A nanobody against a bacterial anti-sigma factor antagonist

The surface covered on this anti-sigma factor antagonist from Pseudomonadota is formed by helices and the loops beside them. The helices present mostly nonpolar side chains, while the loops offer exposed backbone and a few charges. The binder is a nanobody of 120 residues.

Target sequence: MKLNHKDFNGARLVTVCEDRIDAVCAIQFKDEMRKLTDEGPNRVVLDMSQVQFLDSSGLGAVVAVLKAKKSEQSLELASLQPAVHKVFRLTRMDTVFSIHDDATAAIESVANAS

Starting nanobody sequence: DVQLVESGGGLVQAGGSLRLSCAASGFTISSLDLYWGRQAPGKGREWVSFILSEVDFIAYASSVKGRFTISRDNAKNTLYLQMNNLKPEDTALYYCAKIDIEDNVVSESWGQGTQVTVSS

Folding the sequences together gives this model.
Amino acid sequence: MKLNHKDFNGARLVTVCEDRIDAVCAIQFKDEMRKLTDEGPNRVVLDMSQVQFLDSSGLGAVVAVLKAKKSEQSLELASLQPAVHKVFRLTRMDTVFSIHDDATAAIESVANAS
Amino acid sequence: DVQLVESGGGLVQAGGSLRLSCAASGFTISSLDLYWGRQAPGKGREWVSFILSEVDFIAYASSVKGRFTISRDNAKNTLYLQMNNLKPEDTALYYCAKIDIEDNVVSESWGQGTQVTVSS
């Protein structure tokens, strides 16, 4: 599981450099995300533009990262592919996460990050 | 074979409380994503509360937050919904559901439901 990151405008943009978040990589995803969120900006935006597939373990891993964050931190999602976005909608996770259409726009905008 | 059986519904006065149970068989409740939903007469289904059992993540619909509490008992393989301060608009068929996702395909298995009727 490869994650890249970049800090911009008081936020950390984390990019998932894999086409799947699933049972094969769920543990590694959680471990790497924890490292990237333990220090740095309170606002984290997860760019999922390369992610084509999820399963139950993958969804659980994304939610586990949200649950593990500090109370002053936020985890937001961005650039979900249509099929992946549908999984979030059908599981009602779109009511739990802030989801942006575009990761770059979310990070580059200095107005209203909520 | 997955089976979900709801119980604990009934008629209750506004302001009252009920506890719903969802007994599961055919799978271990602690390994699965589960939720409570409801359907009022003539309305579509709406979610009420869910628990992602692997990570113990819990969320509630805004209409029930602060009044309803989801929980589970892994030894009894049972999901619960404690409903307090019930209102007439909470009247619905309440059901529990199991969610599975594989390669973006979301599938759900529902119980038969238990009726909750709140009178004013």

Nothing here is measured in a laboratory: every structure and every effect is a computed prediction. Residues are numbered sequentially along each chain, not by an antibody scheme. All mutations are in the nanobody, and each mutant is made from and compared with the baseline, the best design so far.

At the start, the nanobody's CDR3 loop runs along target residues Gln52 to Ser56 and reaches target Val87, Leu90 and Thr91. Its CDR2 covers target Val63, Ala64, Lys67, Met93 and Val96, and its framework Trp47 rests on target Arg92.

The first mutant changes Asp33 to Phe in CDR1, and one would expect it to bind more tightly than the starting design. The aspartate only grazes target Ser56, whereas the ring lies against target Leu59, Thr91 and Met93. Covering this largely nonpolar patch probably outweighs the contact lost between binder Val106 and target Thr91. This mutant becomes the baseline.

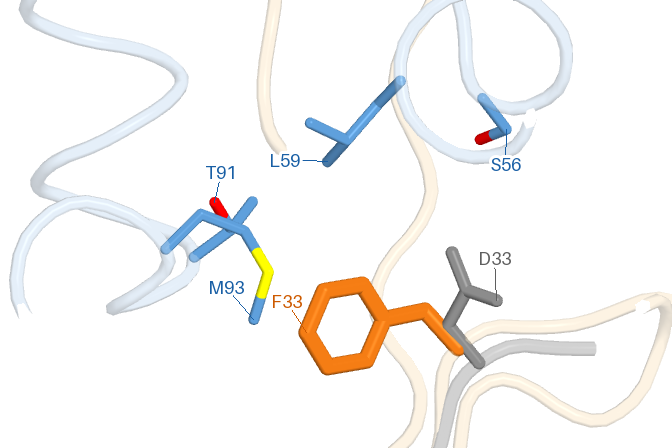
Asp33 to Phe beside target Ser56, Leu59, Thr91 and Met93, with the old side chain gray, the new one orange and target residues blue. Only one of the repeated predictions is pictured each time, with dashes for its possible hydrogen bonds; the text goes by what most predictions agree on, which may be fewer bonds.

Grafting Asp100 to Thr, Glu102 to Arg, Asp103 to Gly and Asn104 to Ser onto the baseline's CDR3 is predicted to loosen its grip. Glycine gives up the salt bridge to target Arg20 and a backbone hydrogen bond with target Leu54. Serine keeps the asparagine's hydrogen bonds but no longer packs against target Phe53 and Val87. Either loss could matter, and the set is dropped.

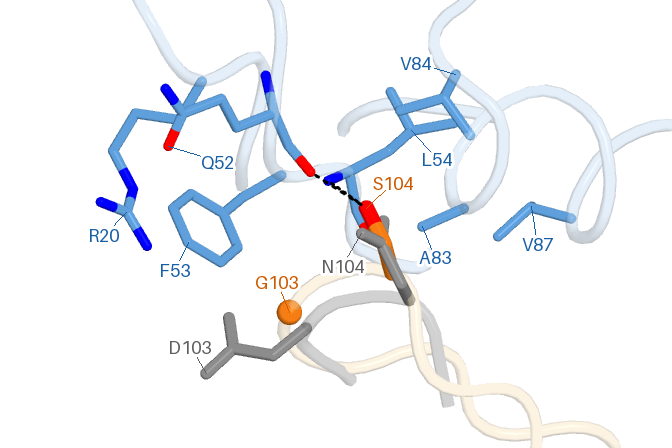
Asn104 to Ser and Asp103 to Gly, with target Arg20, Phe53, Leu54 and Val87.

Versus the baseline, Ile101 to Lys is predicted to bind far worse. The isoleucine sits among target Asp55, Ser56, Leu59, Val87 and Thr91, its backbone hydrogen-bonded to Ser56. Lysine lies instead against target Phe53 and Val87, the nanobody shifts, and the salt bridge to target Arg20 breaks. A charged tip seems ill suited to this partly nonpolar site.

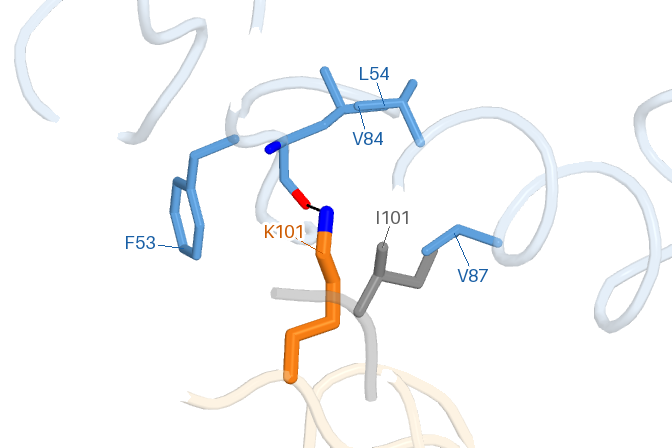
Ile101 to Lys, with the old binder laid onto the new pose, near target Phe53, Leu54, Val84 and Val87.

One would expect the mutant combining Asp103 to Glu, Asn104 to Thr and Glu108 to Phe to bind more tightly than the baseline. Glu103 retains the bridge to target Arg20. Thr104 retains the hydrogen bonds to the backbone of target Gln52 and Leu54, and trades target Phe53 and Val87 for Val84. Phe108 forfeits a salt bridge to target Arg92 and merely brushes target Leu90. These exchanges do not clearly explain the gain, but all three mutations are carried forward.

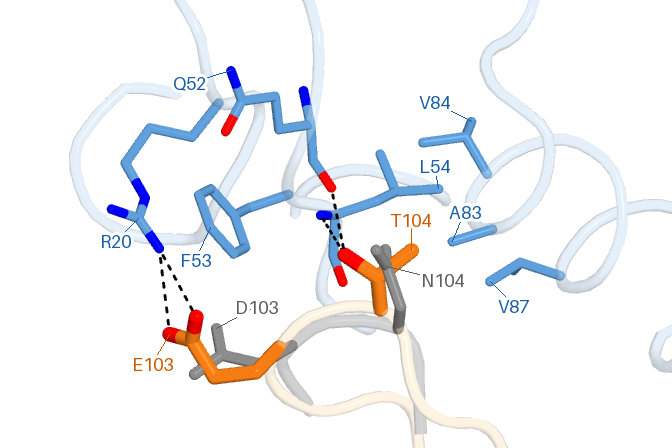
Asn104 to Thr and Asp103 to Glu, with target Arg20, Gln52, Leu54, Ala83 and Val84.

Introducing Asp100 to Thr alone leaves the predicted grip about unchanged. Both side chains only skim target Ser56, so the charge appears to matter little. The baseline keeps its aspartate.

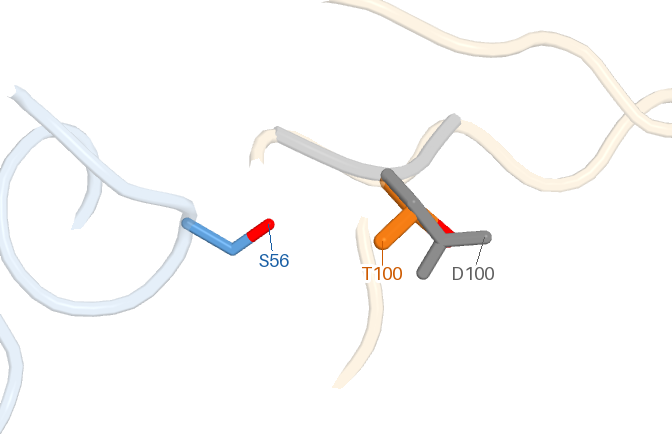
Asp100 to Thr beside target Ser56.

Against the baseline, the reversion Thr104 to Asn is computed to bind about equally well. Asparagine makes the same hydrogen bonds and recovers target Phe53 and Val87 in place of Val84. This suggests that the shared bonds matter more than the exact packing, and that threonine alone does not account for the earlier gain. Thr104 stays.

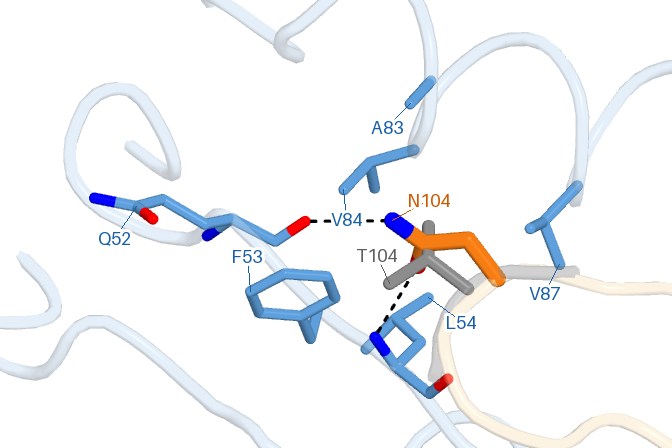
Thr104 to Asn among target Gln52, Phe53, Leu54, Ala83, Val84 and Val87.

With Glu102 to Asp, Glu103 to Pro and Phe108 to Ile, one would expect far weaker binding than the baseline's. Proline rests against target Phe53 and Asp55 but cannot pair with target Arg20, and binder positions 102 and 108 lose their faint contacts. The missing salt bridge and proline's constraint on the loop are plausible causes, though neither is isolated.

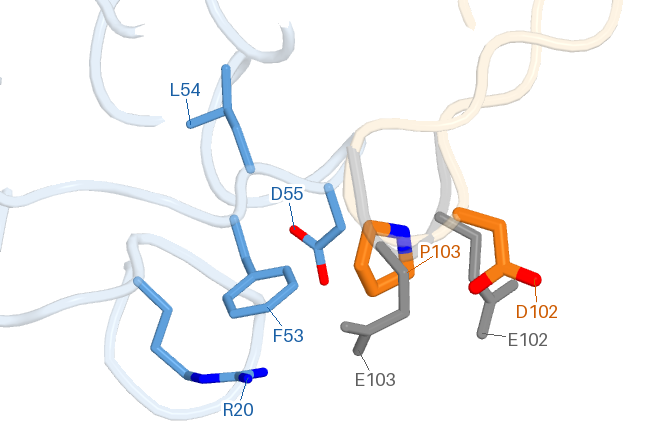
Glu103 to Pro and Glu102 to Asp, with target Arg20, Phe53, Leu54 and Asp55.

Grafting Phe108 to Tyr onto the baseline loosens its modelled grip. Tyrosine gains a hydrogen bond to the backbone of target Leu90, while binder Val106 loses its packing against target Thr91. A new hydrogen bond need not be a net gain, perhaps because both partners must first give up water. Phe108 remains.

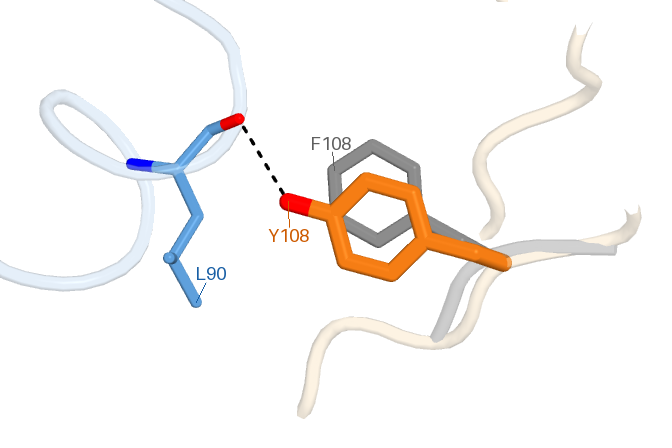
Phe108 to Tyr beside target Leu90.

Versus the baseline, a mutant carrying Phe50 to Thr, Val55 to Met, Ile101 to His and Thr104 to Trp is predicted to bind far worse. It cannot be placed reliably on the target, so its contacts are unknown. It removes a ring that lies against target Arg92 and Met93 and puts bulkier residues at two closely fitted CDR3 positions, any of which might be responsible.

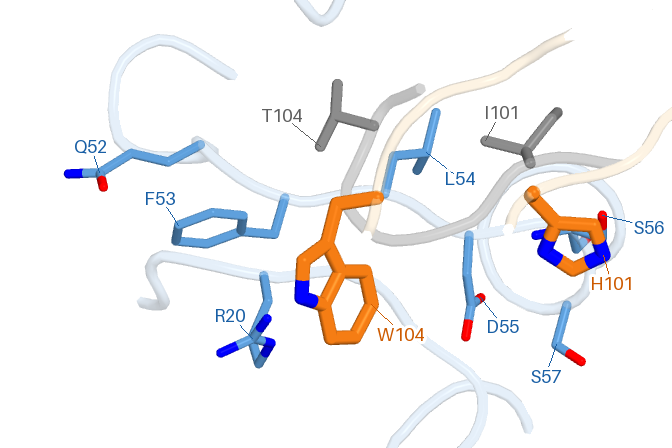
Ile101 to His and Thr104 to Trp, laid onto the earlier design's pose, with target Arg20 and Gln52 through Ser57.

One would expect Thr28 to Ser, Ser53 to Val, Ile99 to Val and Glu102 to Arg together to bind more tightly than the baseline. Binder positions 28 and 53 make no lasting contact with the target, and 99 and 102 touch it only lightly before and after. Binder Leu52 gains packing against target Met93, but the contacts otherwise leave the improvement unexplained. All four mutations enter the baseline.

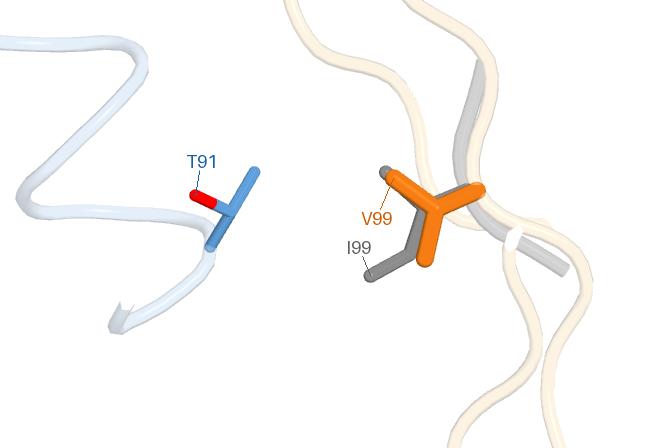
Ile99 to Val beside target Thr91.

Adding Phe33 to Tyr, Phe50 to Leu, Ile101 to Lys and Glu103 to His is predicted to loosen the grip greatly. No dependable arrangement of the complex emerges. Three nonpolar contact residues change along with the acidic partner of target Arg20. Lys101, already damaging by itself, is a likely contributor.

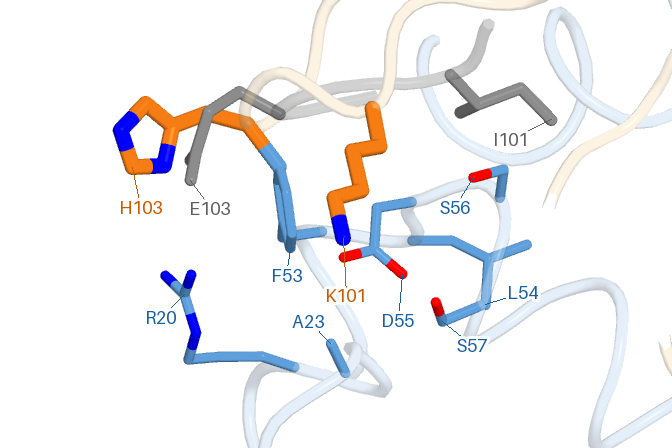
Ile101 to Lys and Glu103 to His, with target Arg20, Phe53, Leu54, Asp55 and Ser56.

Compared with the baseline, Ser31 to Thr is predicted to bind about as well. Neither residue at this CDR1 position holds a contact with the target, so the added methyl group presumably has nothing to act on. It is not retained.

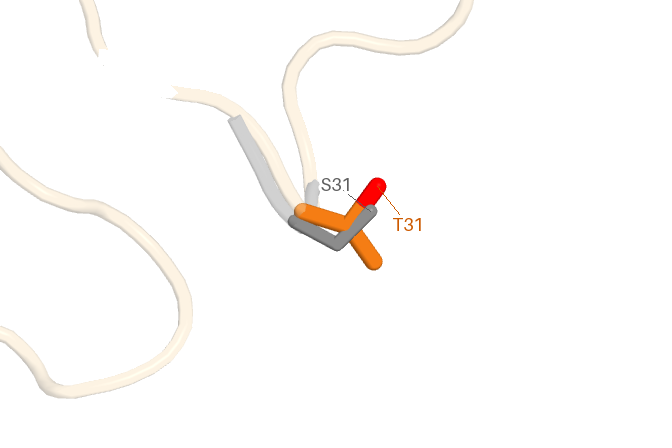
Ser31 to Thr, with no target residue close enough to be drawn.

When Asp100 to Thr is tried on the present baseline, one would again expect binding about as tight. Contact with target Ser56 is still marginal for either residue, and Asp100 stays.

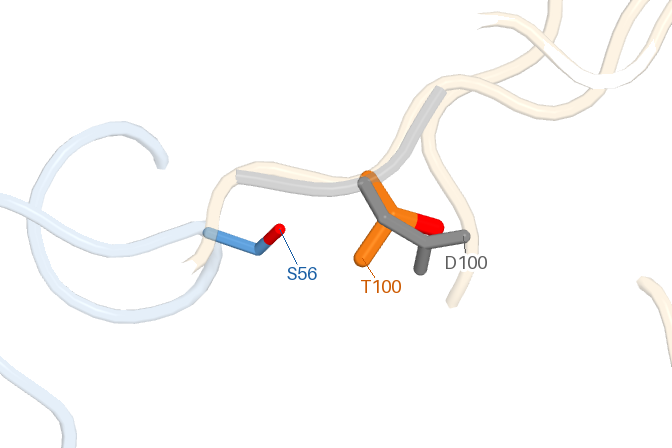
Asp100 to Thr, shown with target Ser56.

Grafting Val55 to Met and Val99 to Leu onto the baseline sharply loosens its predicted grip. Methionine adds target Gly60 and Val63 to the existing contact with Ala64, and leucine now presses on target Thr91. However, binder Phe33 and Val106 both lose that threonine, and binder Leu52 loses target Met93. The larger side chains may win their contacts by displacing well-placed neighbours, although their separate shares are unknown.

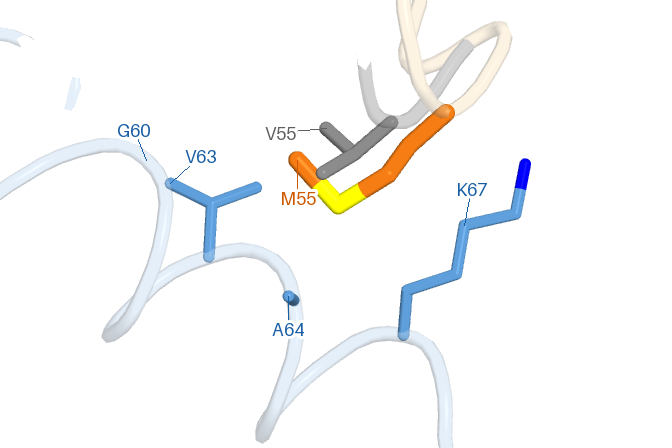
Val55 to Met, with target Gly60, Val63, Ala64 and Lys67.

Versus the baseline, Ser28 to Thr with Thr104 to Ser is computed to bind about equally well, and the pair is not kept. Binder position 28 remains out of contact. Ser104 loses target Val84 but preserves the hydrogen bonds to target Gln52 and Leu54. Thr100, Arg102 and Ser104 have now each been tolerated, which points to Gly103 as the likely liability in the second mutant, though the backgrounds differ.

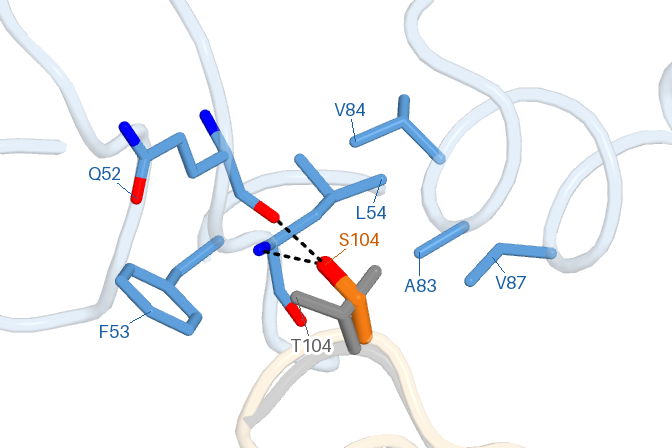
Thr104 to Ser among target Gln52, Leu54, Ala83 and Val84.

One would expect the mutant with Val55 to Met, Phe57 to Glu and Thr104 to Phe to bind far more weakly than the baseline. Its position on the target is too uncertain to read contacts from. In the baseline, Phe57 covers target Val63, Leu66, Lys67 and Val96, a mostly hydrocarbon surface that probably suits a carboxylate poorly. Phe104, for its part, has no side-chain group to bond to the target backbone.

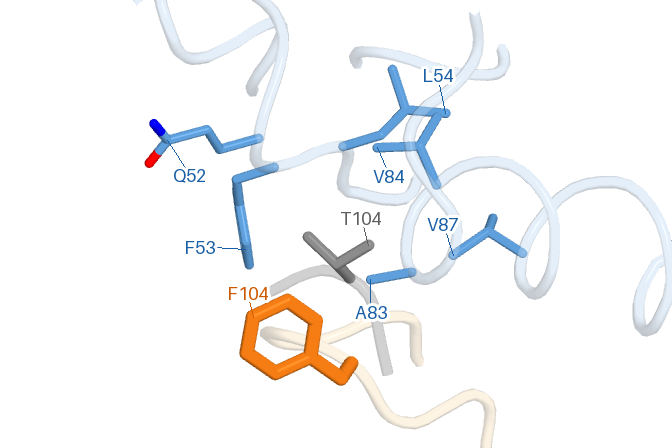
Thr104 to Phe, with target Gln52, Phe53, Leu54, Ala83, Val84 and Val87.

Introducing Ile101 to Trp greatly weakens the modelled grip. Tryptophan touches the same target residues as isoleucine, and Thr91 too, but the backbone hydrogen bonds to target Ser56 disappear. Binder Glu103 also loses target Arg20, and binder Thr104 loses bonds to target Gln52 and Leu54. The large ring appears to pry the loop from its polar partners, so nonpolar character alone seems insufficient here.

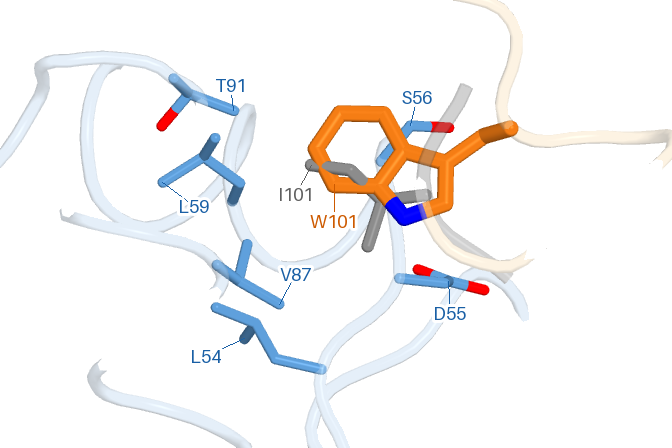
Ile101 to Trp among target Leu54, Asp55, Ser56, Leu59, Val87 and Thr91.

Against the baseline, Leu32 to Ala in CDR1 with Glu54 to Pro in CDR2 is predicted to bind better. Neither position has a stable target contact before or after, yet the interface adjusts. Binder Phe33 gains target Ser56 and leaves Thr91 and Met93, binder Ile101 regains target Thr91, and binder Phe50 leaves target Arg92. A change in loop shape or stiffness is possible, but the contacts do not settle the cause. Both mutations are carried forward.

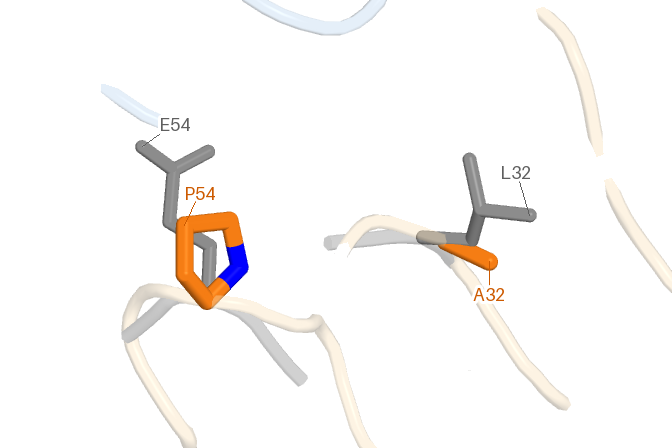
Leu32 to Ala and Glu54 to Pro, with no target residue near enough to be drawn.

With Tyr35 to Gln and Ile101 to Gln, one would expect far weaker binding than the baseline's. The mutant has no trustworthy placement on the target. In the baseline, Tyr35 of CDR1 leans on target Thr91 and hydrogen-bonds to its backbone, while Ile101 lies against target Leu59 and Val87. Flexible, polar glutamines probably reproduce these fits poorly, though the two effects cannot be separated.

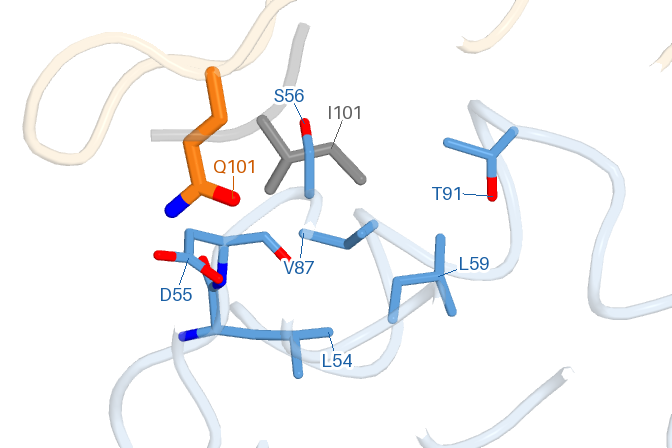
Ile101 to Gln, laid onto the earlier design's pose, with target Asp55, Ser56, Leu59, Val87 and Thr91.

The best design overall is the baseline reached with Ala32 and Pro54, and it is predicted to bind far better than the start, with a confidently modelled interface. It also carries Ser28, Phe33, Val53, Val99, Arg102, Glu103, Thr104 and Phe108.

Final nanobody sequence: DVQLVESGGGLVQAGGSLRLSCAASGFSISSAFLYWGRQAPGKGREWVSFILVPVDFIAYASSVKGRFTISRDNAKNTLYLQMNNLKPEDTALYYCAKVDIRETVVSFSWGQGTQVTVSS

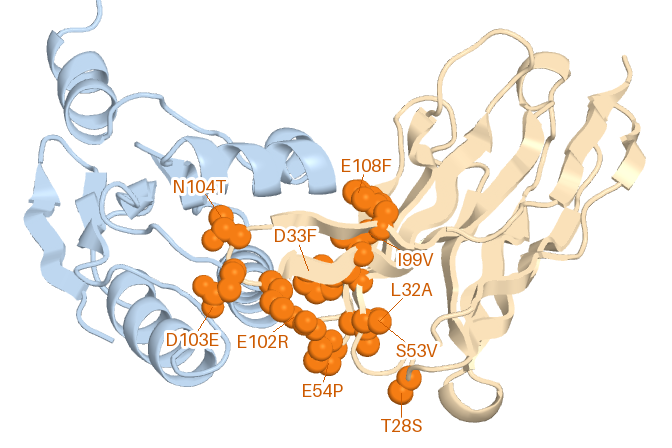
The whole final complex, with the target pale blue, the binder pale orange and side chains that differ from the start as orange spheres.

The predictions favor a binder whose CDR3 lies closely along target Gln52 to Ser56. At binder position 101 they favor isoleucine, nonpolar and compact enough to let the backbone bonds form. At 103 they favor an acid, Asp or Glu, facing target Arg20, and at 104 a small hydrogen-bonding residue, Asn, Thr or Ser. Phenylalanine is preferred to aspartate at 33, beside target Leu59. Binder Tyr35, Trp47, Phe50, Leu52, Val55, Phe57 and Val106 complete the aromatic and aliphatic cover, though none is tested alone. Binder positions 31 and 100 accept threonine, and changes outside the contact surface can help.

The predictions disfavor lysine or tryptophan at 101 and tyrosine in place of Phe108. They also disfavor combinations that remove the acid at 103, put a polar residue at 101 or an aromatic ring at 104, or enlarge 55 and 99 together. On this surface, they favor preserving the existing fit over adding contacts that disturb it.